The target is an AraC-type DNA-binding domain-containing protein from Pantoea, possibly represented here by a single domain.

Target sequence: MTISSNQKISPGMINYSVKTDECNSRELVLHAVVRDIIKWIDDNLDVNLRVDVITRRSGYTHWYFQRRFKDITGISIADYIRICRVINATSALITTDKNIMSIAMDNGFSSQQTFTRVYRHYVNEPPGSIRKAYCGEPAYVENMRSEMFQSYPFFQGRDTAH

Starting minibinder sequence: SSEEKEALKRRFFEAMEQEEDIAEINAAERALQEALTPKQKRKIQALLDQTDGSLEEFERAFLEILRAN

Modelled complex:
């Protein structure tokens, strides 16, 4: 167990346990780039994260990489970023006393108005209502994360079999 | 020209579908982007931001944007 369970590679090697096309080595490289980009996005949600900056990091041009990211992961880069920010913001809403403007800025939004609009789009409730309803209930965040990613097998690690 | 834009679009989508090397994919996209107006590029970005849609649906909507100017 120690060999495979402690290696970072095991979760990232899904290509070999899913219906693989070993004749397509370019696809394997692109999958690796997508995972690197996801890790970078996850580490940079708090800054002004523009899609052109992200795609430049990939080594591919702007439109191609965005399309391939969606083909591979099932979700657009834009939606991925916003969903992750909403989840992080929800954690702050229910576990801290920070005001909503500060939470918006901490999560890379340019204004509270933009944050509230995006939040309502994904959560169907304003941020203040979620704080009032779930303050002190951190399990809500994990339930939200599961619900938001349940349709995307890439983020489940293994759900592509027949 | 309209014919030129459509030829550049074909080059880009063929490069994507054939999984050409990164240099050809980048050159095809760069050439296409240089032929389009800022308004067309904004509409294409809106398509790219969408999670829904097949590659065929994406290509069809892309072509509609090129034709509308």
């Amino acid at each position: 167990m120690t060999i495979s369970s402690n290696q970072k590679i095991s979760p990232g090697m899904i290509n070999y346990s899913v219906k693989t096309d070993e004749c397509n080595s370019r696809e394997l490289v692109l999958h690796a780039v997508v995972r690197d980009i996801i890790k970078w996005i996850d580490d940079n949600l708090d800054v002004n994260l523009r899609v052109d900056v992200i795609t430049r990091r990939s080594g591919y041009t702007h439109w191609y990489f965005q399309r391939r990211f969606k083909d591979i992961t099932g979700i657009s880069i834009a939606d991925y970023i916003r969903i992750c920010r909403v989840i992080n913001a929800t954690s702050a809403l229910i576990t801290t006393d920070k005001n909503i403007m500060s939470i918006a800025m901490d999560n890379g939004f340019s204004s509270q108005q933009t944050f509230t609009r995006v939040y309502r789009h994904y959560v169907n409730e304003p941020p203040g209502s979620i704080r009032k309803a779930y303050c002190g209930e951190p399990a809500y965040v994990e339930n939200m994360r599961s619900e938001m990613f349940q349709s995307y097998p890439f983020f489940q690690g293994r759900d592509t079999a027949h | 020209s309209s014919e030129e834009k459509e030829a550049l679009k074909r080059r880009f989508f063929e490069a994507m579908e054939q999984e050409e090397d990164i240099a050809e994919i980048n050159a095809a996209e760069r050439a296409l982007q240089e032929a389009l107006t800022p308004k067309q590029k904004r509409k294409i970005q809106a398509l790219l931001d969408q999670t829904d849609g097949s590659l065929e649906e994406f290509e069809r909507a892309f072509l509609e944007i090129l034709r509308a100017n």

All structures and binding effects described here were predicted by computation, and none was measured.

## Phe12→Ile

The swap Phe12→Ile, in the binder's first helix, was predicted to destabilize the complex severely. Phe12 had rested against the target's Tyr64, whereas the variant could not be placed on the target with confidence. The shorter, branched isoleucine may have been a poor substitute for a broad ring next to an aromatic surface. The starting design remained the parent sequence.

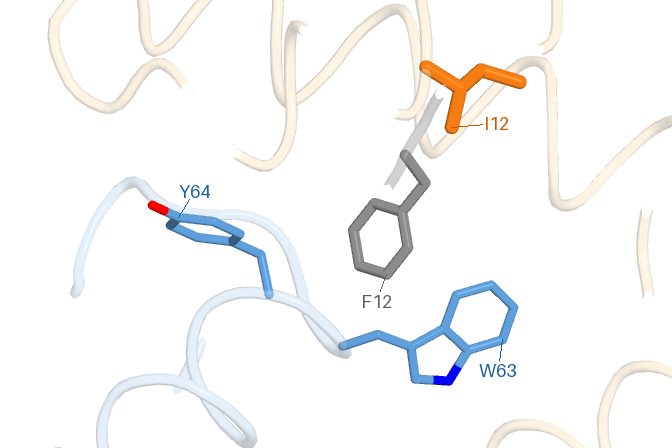
Phe12→Ile near the target's Trp63 and Tyr64, with the old side chain in gray, the new one in orange and target residues in blue. Throughout, dashed lines are the polar contacts of just the one model drawn; a bond that most other predictions lack is treated as absent in the text.

## Leu55→Trp

Leu55→Trp, in the fourth helix, left the binder about as likely to bind, by the model. Both side chains lay against the target's Arg67. Elsewhere, binder Asn26 gained a hydrogen bond to target Thr61, while binder Met16 lost touch with Arg67. The larger ring found no new partner, and the swap was not kept.

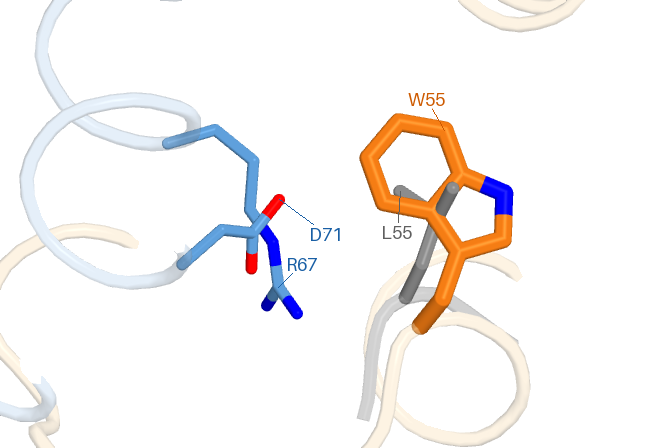
Leu55→Trp, shown with the target's Arg67 and Asp71.

## Glu19→Gln

Glu19→Gln, in the loop after the first helix, was expected to help. Glu19 had made a backbone hydrogen bond to the target's Arg26, but its negative charge sat close to that of target Glu27. The neutral glutamine only grazed Arg26, Glu27 and Arg68, and binder Asn26 gained a hydrogen bond to target Thr61. Relief from charge repulsion plausibly outweighed the lost bond. This variant became the parent sequence.

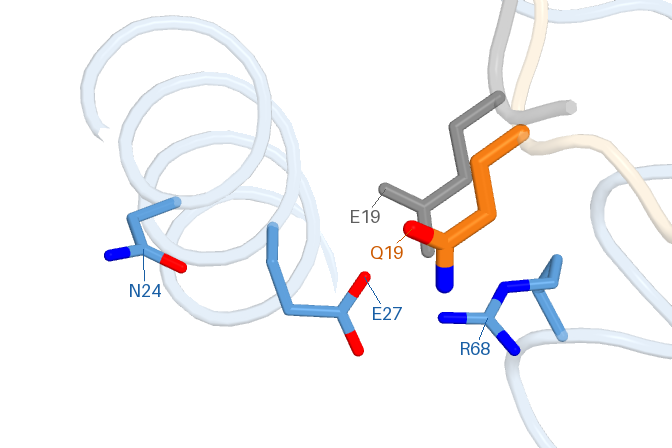
Glu19→Gln, shown with the target's Asn24, Glu27 and Arg68.

## Glu29→Thr

With Glu29→Thr in the second helix, the binder was less likely to bind, by the model. Glu29 had hydrogen-bonded to the target's Thr61 and to the backbone of His62, Trp63 and Tyr64. These last residues begin a helix, where exposed backbone NH groups suit a carboxylate. Threonine kept the bond to Thr61 and the packing against Thr61 and Trp63, but lost the backbone bonds, probably being too short to reach. Binder Asn26 also lost its bond to Thr61. Glutamate was retained.

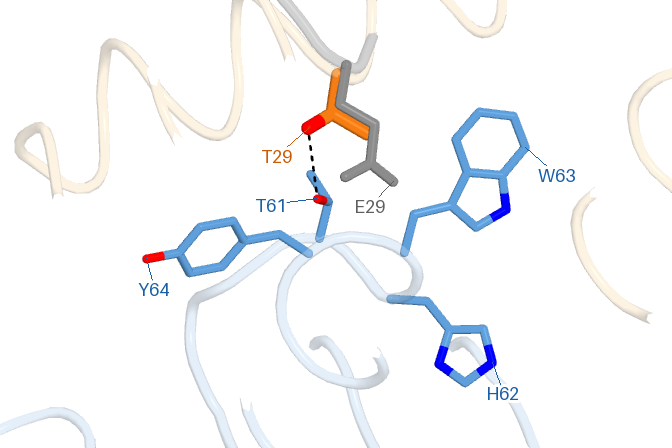
Glu29→Thr, shown with the target's Thr61, His62, Trp63 and Tyr64.

## Thr51→Phe

Thr51→Phe, in the loop after the third helix, was expected to hurt badly. Thr51 had nestled against the target's Ile75 and hydrogen-bonded to Ser76, in both side chain and backbone, and to Asp79. Of its contacts, only a bond from the binder's backbone to target Lys70 survived. A bulky ring without a hydroxyl apparently could not serve this polar site, and the parent sequence stood.

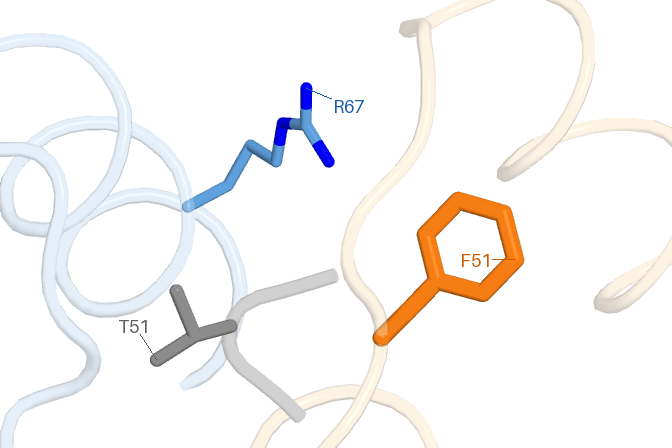
Thr51→Phe near the target's Arg67, with the old binder laid onto the new pose.

## Asp49→Asn

The swap Asp49→Asn, in the third helix, was predicted to stabilize the complex. Both residues made a backbone hydrogen bond to the target's Ser76 and leaned on Ala78, so the contacts did not explain the gain. One possibility is that a neutral amide sat more comfortably than a carboxylate in the neighborhood of target Asp79. Asn49 joined Gln19 in the parent sequence.

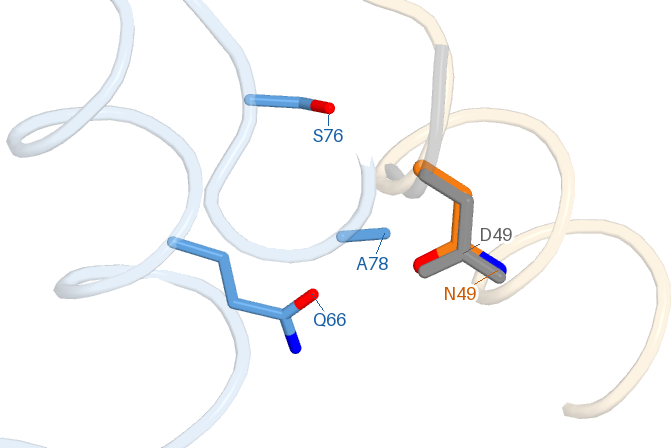
Asp49→Asn, shown with the target's Gln66, Ser76 and Ala78.

## Lys41→Ser

Lys41→Ser, also in the third helix, made binding less likely, by the model. Lysine had lain against the target's Trp63, which serine scarcely reached. The long hydrocarbon stem of lysine can cover part of an aromatic ring, and losing that cover may have been the cost. The swap was dropped.

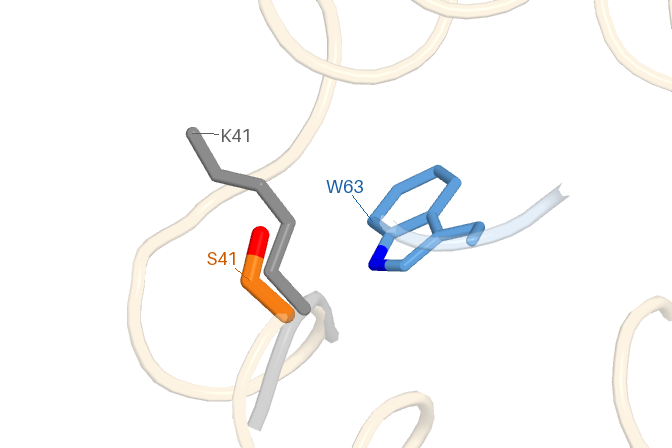
Lys41→Ser, shown with the target's Trp63.

## Asn26→Gln

Asn26→Gln, in the second helix, was expected to help. In the parent sequence, Asn26 had simply rested against the target's Thr61. Glutamine, longer by a methylene group, touched Tyr60 as well and hydrogen-bonded to the Thr61 backbone, so extra reach was a likely source of the gain.

Other contacts shifted too. Binder Ile22 met target Tyr64, binder Arg30 met Thr61, and the backbone of binder Gly53 bonded to Arg67. Meanwhile, binder Phe12, Gln19 and Lys41 lost their contacts with Tyr64, Arg26 and Trp63, respectively. Gln26 was carried forward in the parent sequence.

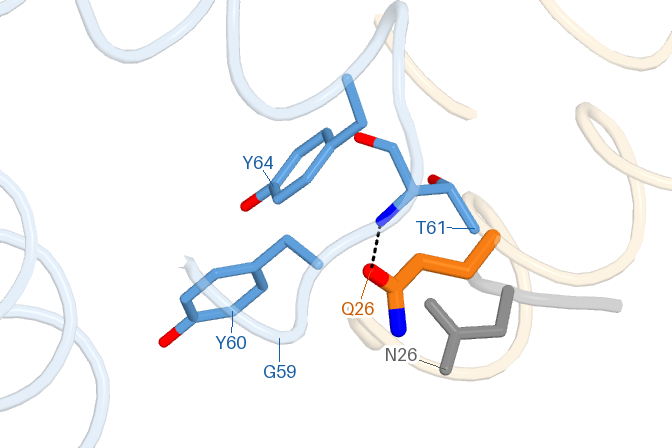
Asn26→Gln, shown with the target's Gly59, Tyr60, Thr61 and Tyr64.

## Glu29→Ile

A large destabilization of the complex was predicted for Glu29→Ile. No reliable binding arrangement emerged for this variant. Isoleucine has no polar side-chain atoms, so it could replace none of glutamate's hydrogen bonds to the target's Thr61 and the adjoining backbone. That may be why it fared worse than threonine, which had kept the Thr61 bond. The parent sequence was unchanged.

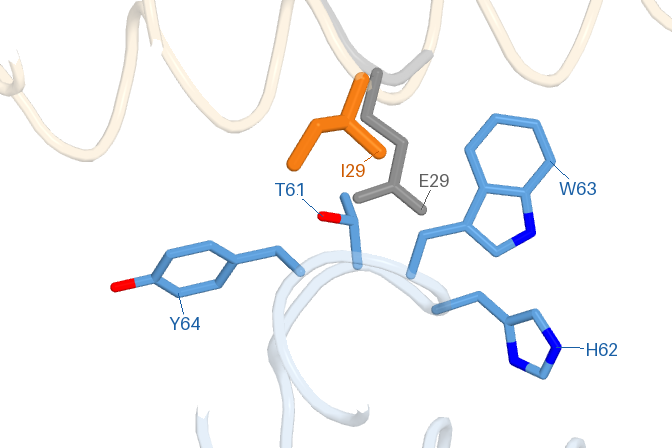
Glu29→Ile near the target's Thr61, His62, Trp63 and Tyr64, with the variant laid onto the earlier design's pose.

## Leu36→Ala

The variant with Leu36→Ala, in the loop between the second and third helices, was far less likely to bind, by the model. Leu36 had pressed against the target's Trp63, but alanine made no lasting contact. The binder shifted on the target, and its Leu32, Gln33 and Ile44 all parted from Trp63. New hydrogen bonds, including backbone bonds from binder Leu48 to target Val51 and Asp52, did not compensate. Leucine seemed to hold together the pocket around the tryptophan, and it was retained.

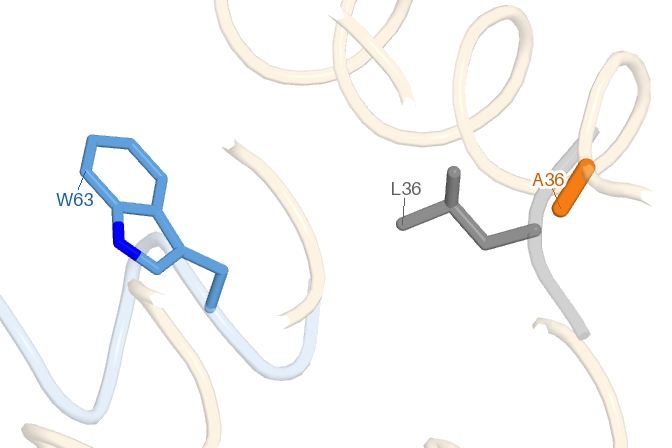
Leu36→Ala, shown with the target's Trp63.

## Ile22→Thr

Ile22→Thr, in the second helix, was expected neither to help nor to hurt appreciably. Isoleucine had touched the target's Arg26, Tyr60 and Tyr64. Threonine gave up Arg26, stayed against both tyrosines and added a hydrogen bond to Tyr64, which binder Gln26 now also touched. The polar gain may have roughly offset the lost packing. The parent sequence kept isoleucine.

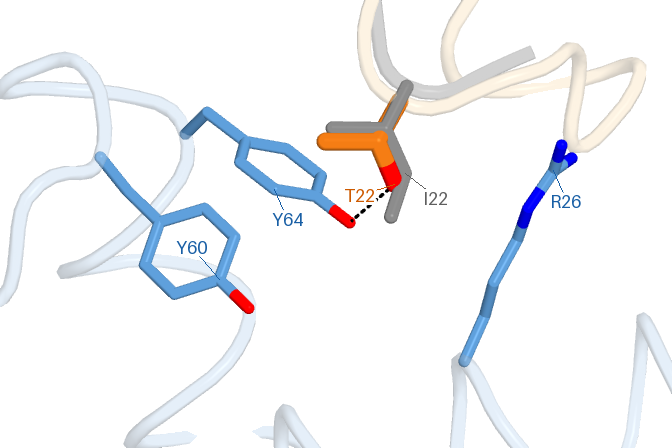
Ile22→Thr, shown with the target's Arg26, Tyr60 and Tyr64.

## Gln45→His

Gln45→His, in the third helix, was predicted to destabilize the complex. Glutamine had hydrogen-bonded to the target's His62 and Gln66, whereas histidine bonded to Trp63 instead. A flexible amide that can both donate and accept hydrogen bonds probably bridged the original partners better than a rigid ring could. The swap was not adopted.

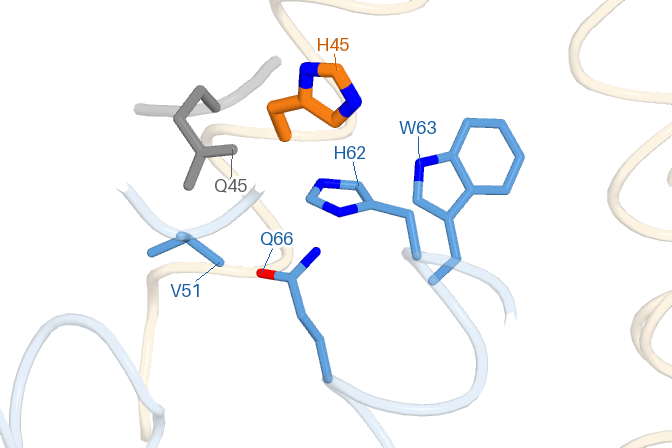
Gln45→His, shown with the target's Val51, His62, Trp63 and Gln66.

## Glu29→Lys

Glu29→Lys was expected to do serious harm to binding. As with isoleucine, the variant's placement on the target was uncertain. Lysine has ample length, but its positively charged amine cannot accept hydrogen bonds from the backbone NH groups of target His62, Trp63 and Tyr64. Taken together, the swaps here suggested a need for both reach and acceptor atoms. Glu29 stayed.

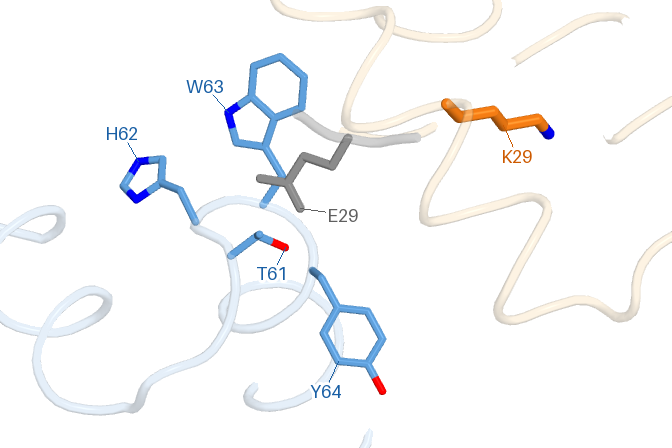
Glu29→Lys near the target's Thr61, His62, Trp63 and Tyr64, with the variant laid onto the earlier design's pose.

## Leu36→Phe

By the model, Leu36→Phe lowered the likelihood of binding. Phenylalanine lay against the target's Trp63 just as leucine had, so the contacts offered no clear explanation. Since the smaller alanine had fared worse still, the position may have needed hydrophobic bulk of about leucine's size and shape. The parent sequence was kept.

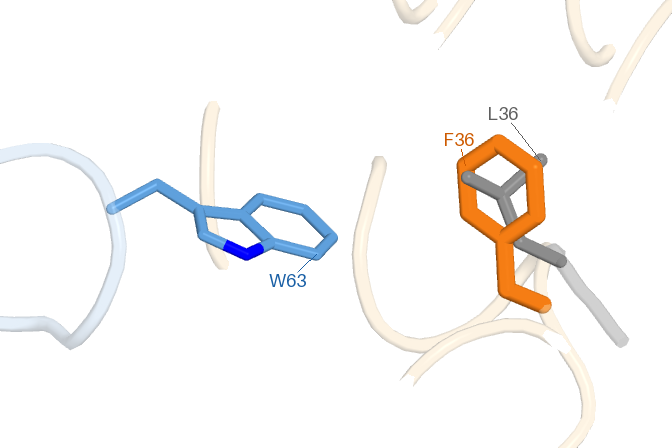
Leu36→Phe, shown with the target's Trp63.

## Asp21→Pro

Asp21→Pro, in the loop before the second helix, left the predicted stability of the complex essentially unchanged. Both residues only brushed the target's Arg26. The backbone of binder Glu20 gained a hydrogen bond to that arginine, while binder Met16 lost contact with target Arg67. This peripheral position appeared to tolerate a rigid, uncharged residue without profiting from it, and the swap was set aside.

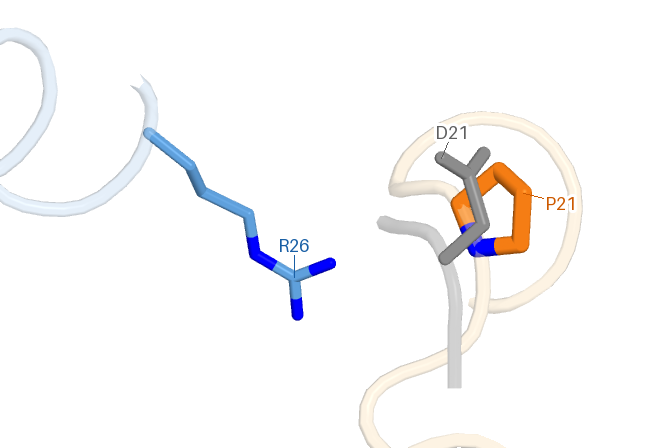
Asp21→Pro, shown with the target's Arg26.

## Thr51→Tyr

Thr51→Tyr was predicted to destabilize the complex greatly. Like phenylalanine, tyrosine kept the backbone hydrogen bond to the target's Lys70 but lost the contacts with Ile75, Ser76 and Asp79. Binder Gly53 also lost its bond to Lys70, and binder Met16 parted from target Arg67. A hydroxyl at the far end of a ring presumably could not stand in for one close to the backbone. Threonine was retained.

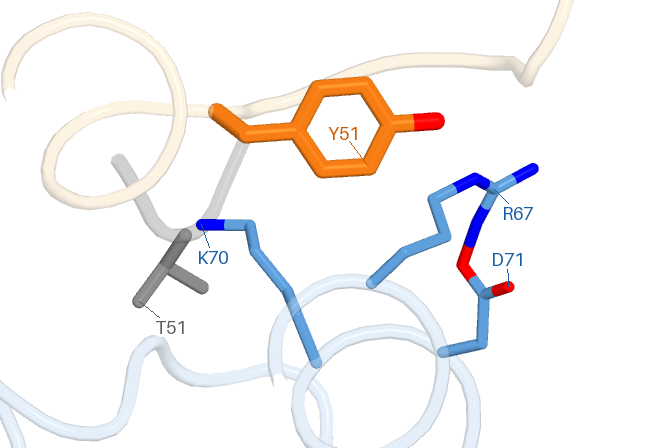
Thr51→Tyr near the target's Arg67, Lys70 and Asp71, with the old binder laid onto the new pose.

## What the predictions favor

The best design combined Glu19→Gln, Asp49→Asn and Asn26→Gln. Its interface was modelled with confidence, and it was far more likely to bind than the starting design, by the model.

Final sequence: SSEEKEALKRRFFEAMEQQEDIAEIQAAERALQEALTPKQKRKIQALLNQTDGSLEEFERAFLEILRAN

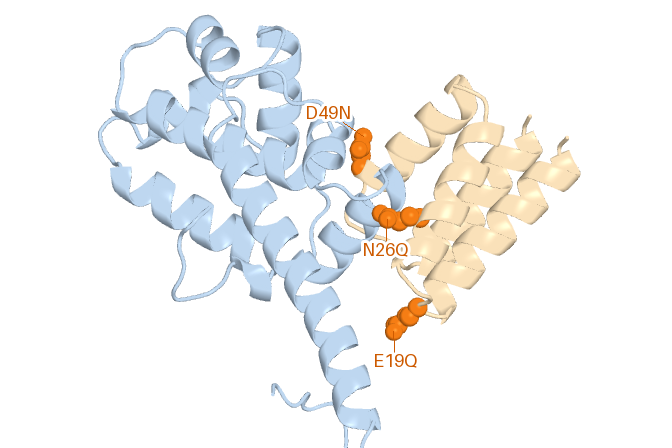
The whole final complex, with the target in pale blue, the binder in pale orange and the side chains that differ from the start as orange spheres.

The predictions favor a binder that encloses the target's Trp63, as Phe12, Leu32, Gln33, Leu36, Ile44, Leu48 and Phe62 did in the final design. Binder position 36 suits leucine, position 12 an aromatic ring rather than isoleucine, and position 41 the long lysine rather than serine.

Around that hydrophobic center, they favor well-matched polar groups. Glutamate at binder position 29 meets the target's Thr61 and the backbone from His62 to Tyr64, and the small hydroxyl-bearing threonine at 51 meets Ser76 and Asp79. Glutamine at 45 bridges target His62 and Gln66, and glutamine at 26 reaches Tyr60 and Thr61. Neutral amides are preferred to acids at binder positions 19 and 49, while 21, 22 and 55 each tolerated the swap tried.

The changes predicted to be worth avoiding are replacing the carboxylate at 29, putting a ring at 45 or 51, thinning the cover over the target's Trp63, and placing negative charge beside its Glu27.